The binder covers a surface of NADH-quinone oxidoreductase from Bacteroidota that is formed by several strands, a neighbouring helical segment and a long loop, and that mixes hydrophobic and charged side chains. The starting design is an 89-residue helical minibinder.

Target sequence: MLNRQELTDIIRAIEPEAQFPEGTQLIEVVVPSEKLFALVEKLKSEPTTAFDYLVDETAVDFLTHMTMVYHLDSTKYRHLIVLKTMLTDRETPAIDSLTSLYPTAEFFEREVFDLFGIRFNNHPNLKRLYMEDDYGYPLRKDFRDEINIIER

Starting binder sequence: GEERLFRVAKEILKILKEEAKKGSPDSLKEFIRKARELLEENGIDDSAKLVAYVKAYIALKNPRPAIYVARAFLSDREAQAVKEVLEAR

Structures and outcomes are all computed rather than measured, with each effect judged from a predicted interface. Every design is made from, and compared with, the parent sequence, meaning the best one found up to that point. Replacements are always in the binder.

## Design 1: position 65

The Pro65Gly change is predicted to be roughly neutral for binding. Pro65, in binder helix 4, rests against target Asp56 and Phe108, whereas glycine only grazes target Val55 and Asp56. The proline contact therefore appears dispensable in this background. The parent sequence is kept.

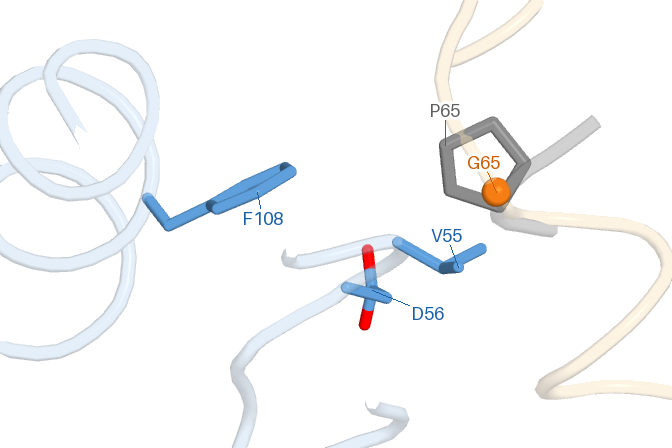
Pro65Gly beside target Val55, Asp56 and Phe108, with the old side chain gray, the new one orange and target residues blue. Only one of the repeated predictions is pictured each time, with dashes for its possible hydrogen bonds; the text follows the consensus of the predictions, so the two can differ.

## Design 2: position 45

Judged against the parent sequence, Asp45Tyr confers little change in predicted binding. Asp45, in the binder loop before helix 3, forms a salt bridge with target Lys141. Tyrosine cannot pair charges, but its backbone hydrogen-bonds to the same lysine, which may compensate. The replacement is not carried forward.

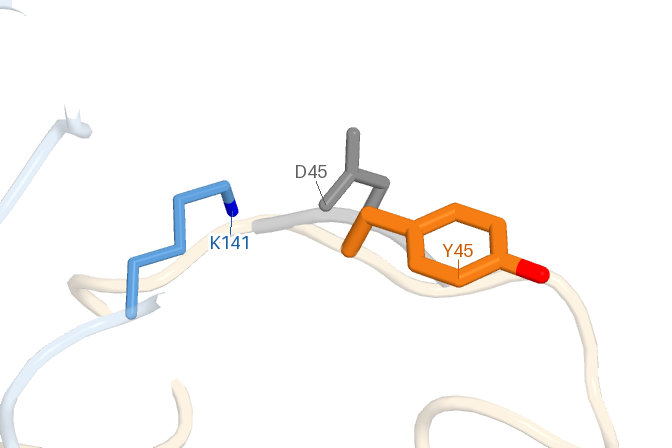
Asp45Tyr beside target Lys141.

## Design 3: positions 32, 50 and 55

Following Ile32Tyr + Leu50Ala + Lys55Glu, the complex shows severely impaired predicted binding, and the binder cannot be placed reliably. In the parent sequence, Ile32 of helix 2 touches target Pro138 and Leu139, and Leu50 of helix 3 also meets Leu139. Binder Lys55 pairs with target Asp56 and Glu111, so glutamate would be expected to turn attraction into repulsion. Disturbed packing around Leu139 could matter as well, and the design is discarded.

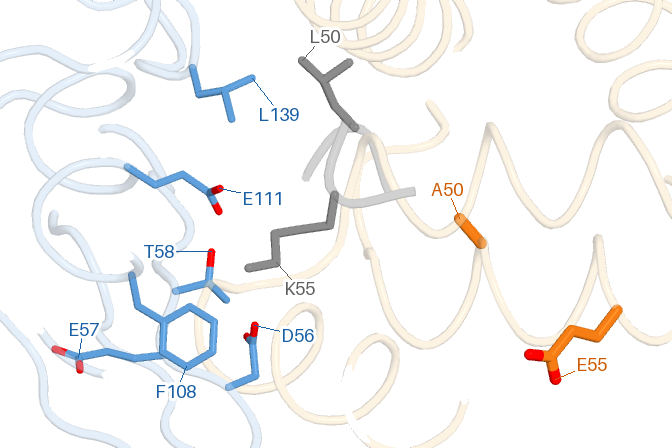
Lys55Glu and Leu50Ala, overlaid on the parent pose, near target Asp56, Glu111 and Leu139.

## Design 4: positions 45, 54 and 73

The computed effect of Asp45Asn + Val54Leu + Phe73Leu is strongly unfavorable for binding. Asn45 gives up the salt bridge to target Lys141, while Leu54 stays against target Leu139. In helix 4, Leu73 no longer reaches target Val60 and Val69 as phenylalanine does, and binder Val51 loses target Phe116. Since design 2 tolerates losing the same salt bridge, the hydrophobic changes are the likelier cause. None is retained.

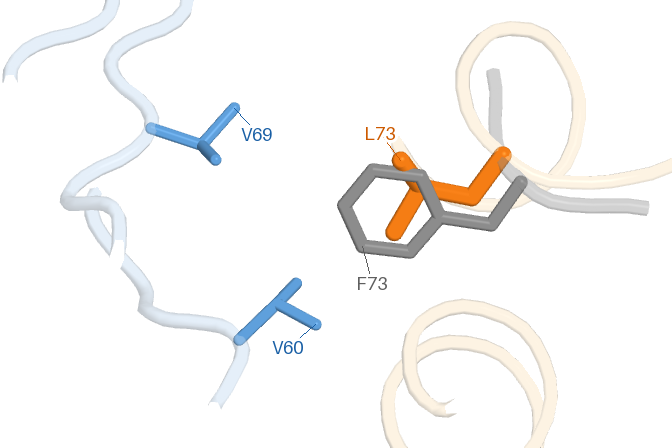
Phe73Leu beside target Val60 and Val69.

## Design 5: position 51

Introducing Val51Tyr gives a steep decline in predicted binding. Val51, in helix 3, sits against target Val60 and Phe116. Tyrosine keeps Phe116 but exchanges Val60 for target Thr58 and Leu139. Elsewhere, binder Ser47 loses its hydrogen bond to target Lys141, and binder Val69 leaves target Asp56. The ring is probably too large for this site and displaces its neighbours, so valine stays.

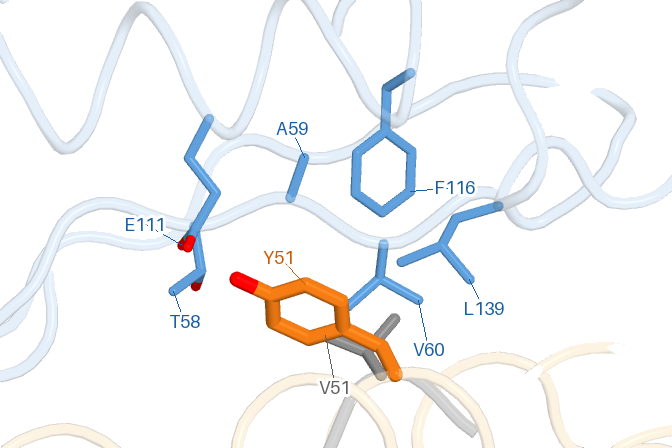
Val51Tyr among target Thr58, Val60, Phe116 and Leu139.

## Design 6: positions 40, 47 and 65

The Glu40Asp + Ser47Asp + Pro65Leu change is predicted to help binding. Ser47, at the start of helix 3, hydrogen-bonds to target Lys141 and the backbone of target Asp61. Aspartate instead lies against Lys141 and forms a salt bridge with it. Leu65 trades target Asp56 and Phe108 for Val55, position 40 stays out of steady contact, and binder Phe73 loses target Val60. The new charge pair is a plausible source of the gain, though it is not tested alone. This design becomes the parent sequence.

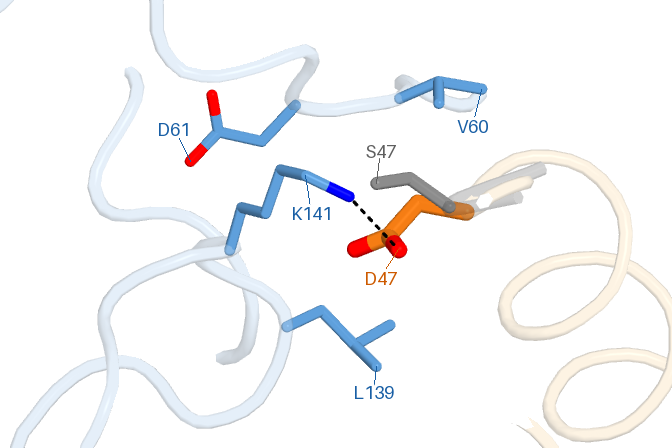
Ser47Asp near target Val60, Asp61, Leu139 and Lys141.

## Design 7: positions 29, 33 and 36

Relative to the new parent sequence, Lys29Met + Arg33Thr + Arg36Phe confers greatly diminished predicted binding, with no dependable placement. All three sites lie in helix 2. In the parent, Lys29 lies along target Met131 and Tyr135 and pairs with Glu132, Arg33 brushes target Asp145 and Asn148, and Arg36 hydrogen-bonds to the backbone of target Pro138. Removing these basic side chains may release the helix from the target loop. The design is dropped.

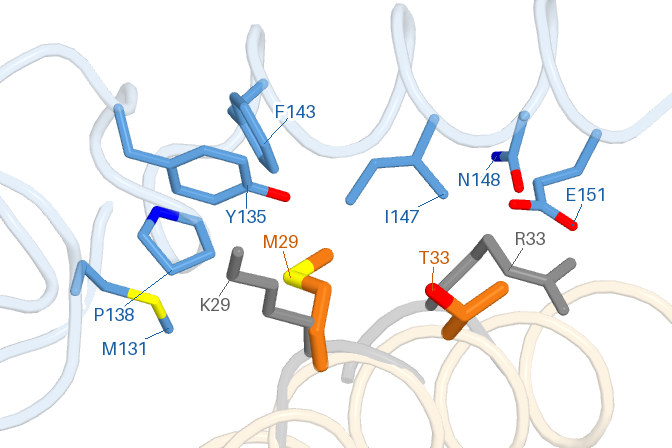
Lys29Met and Arg33Thr near target Met131, Tyr135, Pro138 and Asn148.

## Design 8: positions 50, 58 and 65

With Leu50Pro + Ile58Arg + Leu65Phe, the modelled complex shows badly impaired binding, and its arrangement is uncertain. The original side chains contact target Leu139 (binder Leu50), Glu111 and Tyr130 (Ile58), and Val55 (Leu65). Proline lacks the backbone hydrogen-bond donor that a helix uses and may distort helix 3, while arginine and phenylalanine add bulk. Their contributions cannot be separated, and the parent sequence stands.

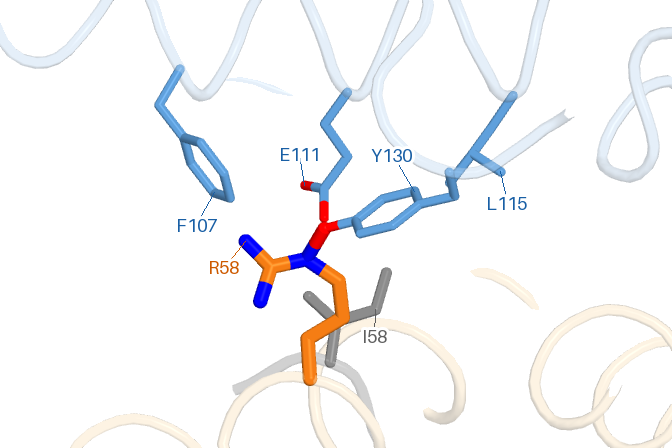
Ile58Arg near target Phe107, Glu111, Leu115 and Tyr130.

## Design 9: positions 4, 29 and 36

For Arg4Thr + Lys29Ala + Arg36Lys, the predicted effect on binding is highly unfavorable. Position 4, in helix 1, makes no lasting target contact in either form, and Lys36 preserves the hydrogen bond to the backbone of target Pro138. Ala29 still touches target Met131 and Tyr135 but cannot pair with Glu132. That salt bridge is the evident loss, which suggests a role for the charge of Lys29 without isolating it. The design is set aside.

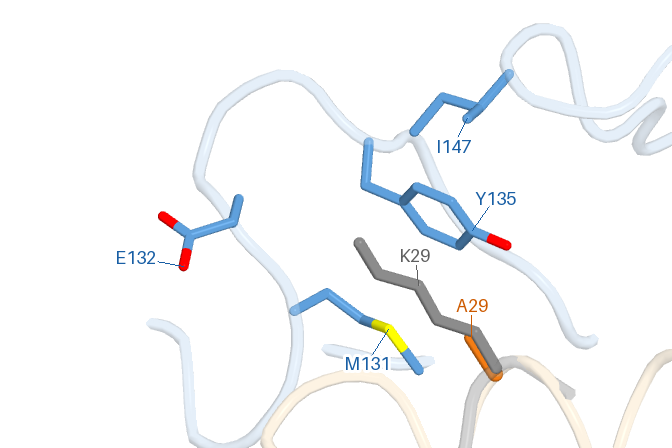
Lys29Ala beside target Met131, Glu132 and Tyr135.

## Design 10: position 58

Introducing Ile58Leu brings no real shift in predicted binding. Both side chains lie against target Glu111 and Tyr130, and binder Phe73 regains target Val60. This helix 3 site apparently accepts either branching pattern in an aliphatic residue of this size. The parent sequence keeps isoleucine.

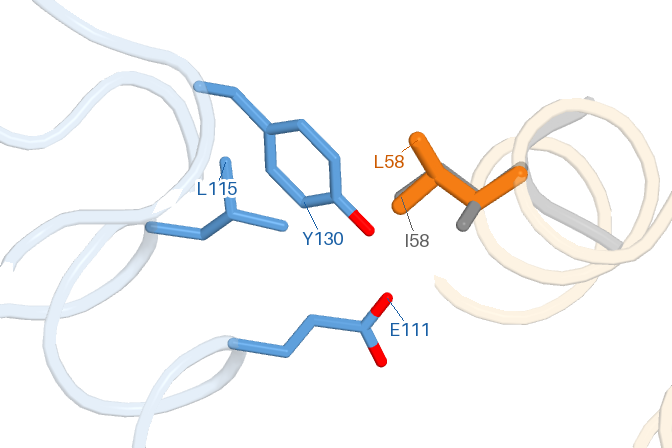
Ile58Leu beside target Glu111, Leu115 and Tyr130.

## Design 11: positions 29, 58 and 68

The Lys29Trp + Ile58Trp + Tyr68Leu change is predicted to hurt binding severely, leaving the binder's position unresolved. Trp29 cannot form the salt bridge to target Glu132, and Trp58 puts a large ring where isoleucine meets target Glu111 and Tyr130. Leu68 removes the helix 4 aromatic that rests on target Val55. Crowding and lost contacts are both possible causes, and nothing is carried forward.

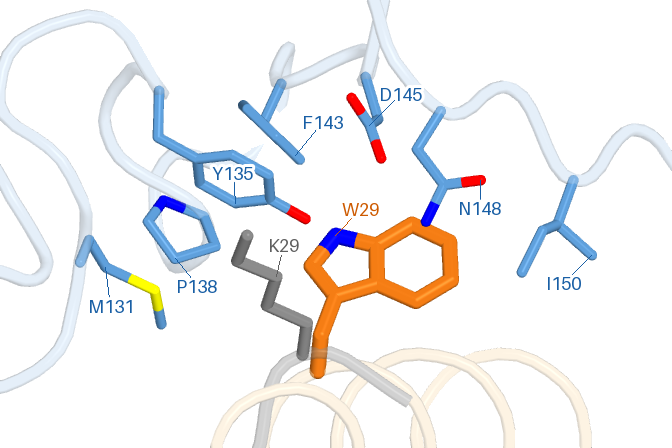
Lys29Trp near target Met131, Tyr135, Pro138 and Phe143.

## Design 12: positions 33, 55 and 68

Compared with the parent sequence, Arg33Lys + Lys55Leu + Tyr68His confers much weaker predicted binding, again without a trustworthy placement. Lys33 conserves the charge at a marginal contact, and His68 offers target Val55 a smaller, more polar ring. Leu55 would leave target Asp56 and Glu111 without their positive partner. As in design 3, losing Lys55 is a reasonable but unproven explanation. The design is discarded.

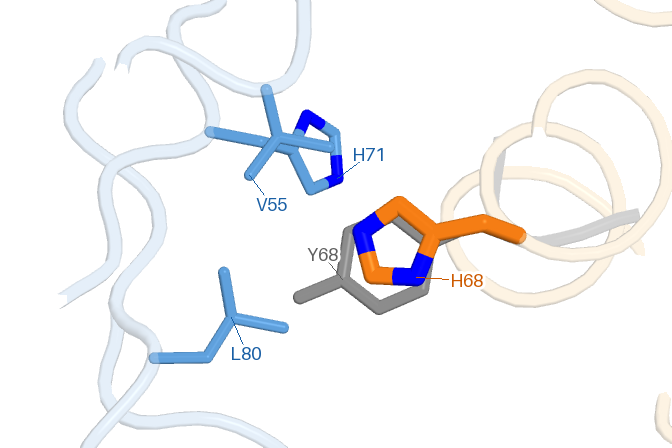
Tyr68His, overlaid on the parent pose, near target Val55, His71 and Leu80.

## Design 13: positions 30, 51 and 72

After Glu30Asn + Val51Glu + Ala72Asp, the complex shows sharply impaired predicted binding and no well-defined arrangement. In the parent sequence, Glu30 hydrogen-bonds to target Asn148, Val51 meets target Val60 and Phe116, and Ala72 touches target His71. Burying glutamate among hydrophobic groups is probably costly, and aspartate adds charge at another close contact. The parent sequence is unchanged.

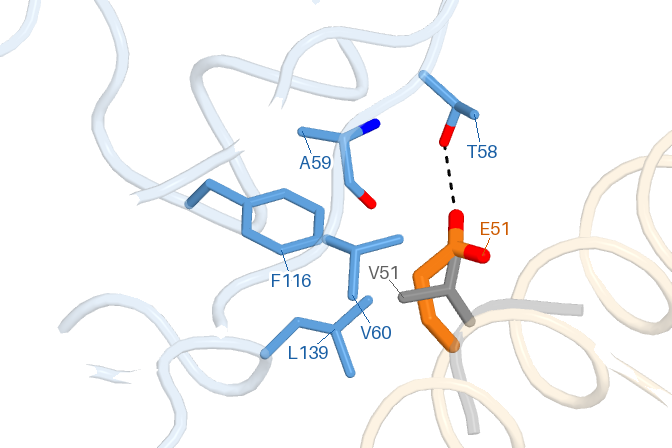
Val51Glu among target Thr58, Val60, Phe116 and Leu139.

## Design 14: positions 20, 25 and 76

The computed effect of Ala20Arg + Pro25Lys + Asp76Pro is favorable for binding. The sites lie in helices 1, 2 and 5, and none of the new residues holds a steady target contact. The faint contact of Pro25 with target Tyr130 disappears, while binder Phe73 recovers target Val60. Design 10 shows that same recovery without benefit, so the contacts do not explain this result. All three replacements enter the parent sequence.

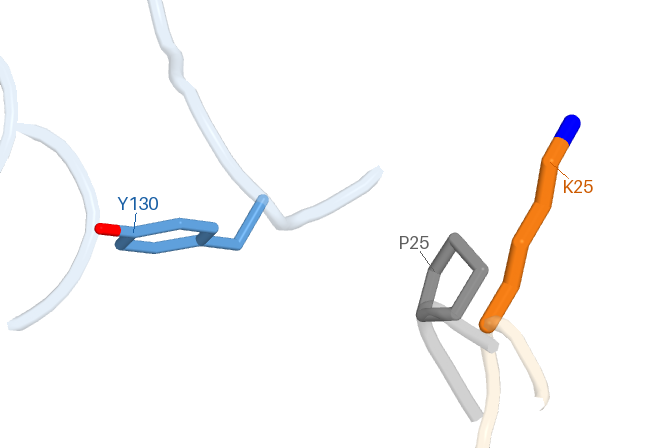
Pro25Lys near target Tyr130.

## Design 15: position 65

Introducing Leu65Pro, which restores the starting residue, gives an improvement in predicted binding. Leucine now contacts target Val55 and Phe108, whereas proline meets Asp56 and Phe108. Binder Arg64 also gains target Tyr53, and binder Tyr68 gains target His71. Given the neutral glycine in design 1, a compact residue may simply let helix 4 settle more closely. The result also suggests that Leu65 is not the source of the gain in design 6. Proline is carried forward.

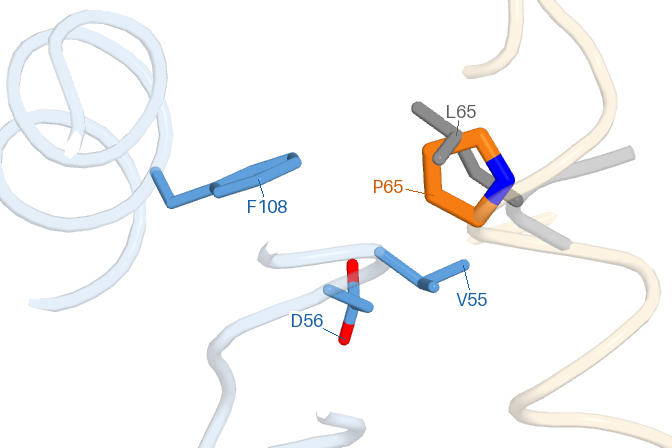
Leu65Pro beside target Val55, Asp56 and Phe108.

## Design 16: positions 50, 54 and 65

The Leu50Val + Val54Lys + Pro65Lys change is expected to hurt binding greatly. The shorter Val50 hardly reaches target Leu139. Lys54 gains a salt bridge to target Glu111, but brings its charge alongside target Leu115 and Leu139, where valine makes a purely hydrophobic contact with Leu139. Lys65 exchanges target Asp56 for Val55, and the contacts just gained by binder Arg64 and Tyr68 vanish. The added salt bridge apparently cannot offset poorer packing, and the design is dropped.

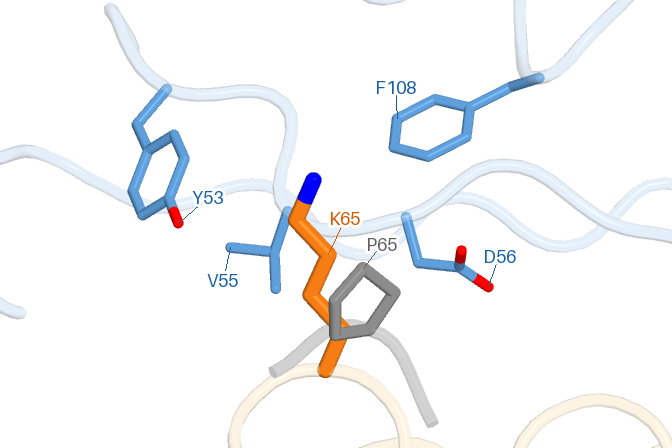
Pro65Lys near target Tyr53, Val55, Asp56 and Phe108.

## Design 17: position 51

Judged against the current parent sequence, Val51Tyr confers greatly diminished predicted binding, as in design 5. Tyrosine again leaves target Val60 and contacts Thr58, Phe116 and Leu139, this time also hydrogen-bonding to target Glu111. Binder Phe73 loses target Thr58. The same outcome in two backgrounds supports a size limit that a hydrogen bond does not overcome. Valine is retained.

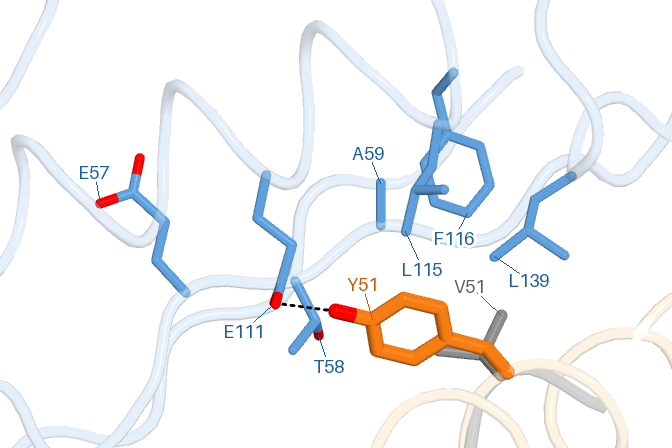
Val51Tyr among target Thr58, Glu111, Phe116 and Leu139.

## Design 18: positions 29, 54 and 55

Following Lys29Val + Val54Leu + Lys55Arg, the complex shows heavily impaired predicted binding. Val29 keeps target Met131 and Tyr135 but loses Glu132, and Leu54 remains on target Leu139. Arg55 preserves the pairing with target Asp56 and Glu111 and adds a hydrogen bond to the backbone of Glu57. However, binder Arg64, Pro65 and Tyr68 lose target Tyr53, Phe108 and His71, respectively. Larger residues on helix 3 may lift helix 4 away, though the missing salt bridge could also contribute. The parent sequence stands.

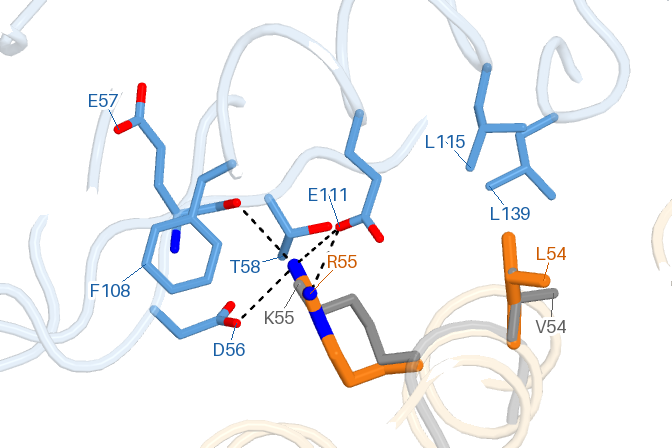
Lys55Arg and Val54Leu near target Asp56, Glu57, Glu111 and Leu139.

## The resulting binder

Design 15 is the best overall, with a confidently modelled interface and far better predicted binding than the starting design. It carries Ala20Arg + Pro25Lys + Glu40Asp + Ser47Asp + Asp76Pro, of which only Asp47 is in steady contact with the target.

Final binder sequence: GEERLFRVAKEILKILKEERKKGSKDSLKEFIRKARELLDENGIDDDAKLVAYVKAYIALKNPRPAIYVARAFLSPREAQAVKEVLEAR

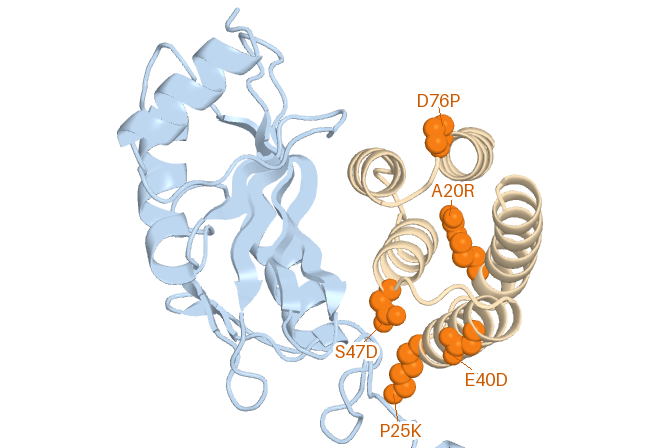
The whole final complex, with the target pale blue, the binder pale orange and side chains that differ from the start as orange spheres.

## What the predictions favor

The predictions favor a closely fitted aliphatic centre. Binder Val51 meets target Val60 and Phe116, while binder Ile32, Leu50 and Val54 surround target Leu139. Binder Leu28 and Ile58 cover target Tyr130, with leucine also accepted at 58. Helix 4 is best served by compact Pro65 against target Phe108, and by aromatic Tyr68 and Phe73 across the target strands.

Around this centre, the favored charges complement the target: binder Lys55 for Asp56 and Glu111, binder Lys29 for Glu132, and binder Asp47 for Lys141. Binder Arg36 donates a hydrogen bond to the backbone of target Pro138, while position 45 appears more permissive.

The clearest thing to avoid is a bulky residue at position 51. Evidence from combined replacements, which is less certain, also argues against charge at 51 or 54, enlarging 54 or 58, shortening 50, losing the aromatics at 68 and 73, and replacing the lysines at 29 and 55. A new polar contact is not predicted to pay when the surrounding packing suffers.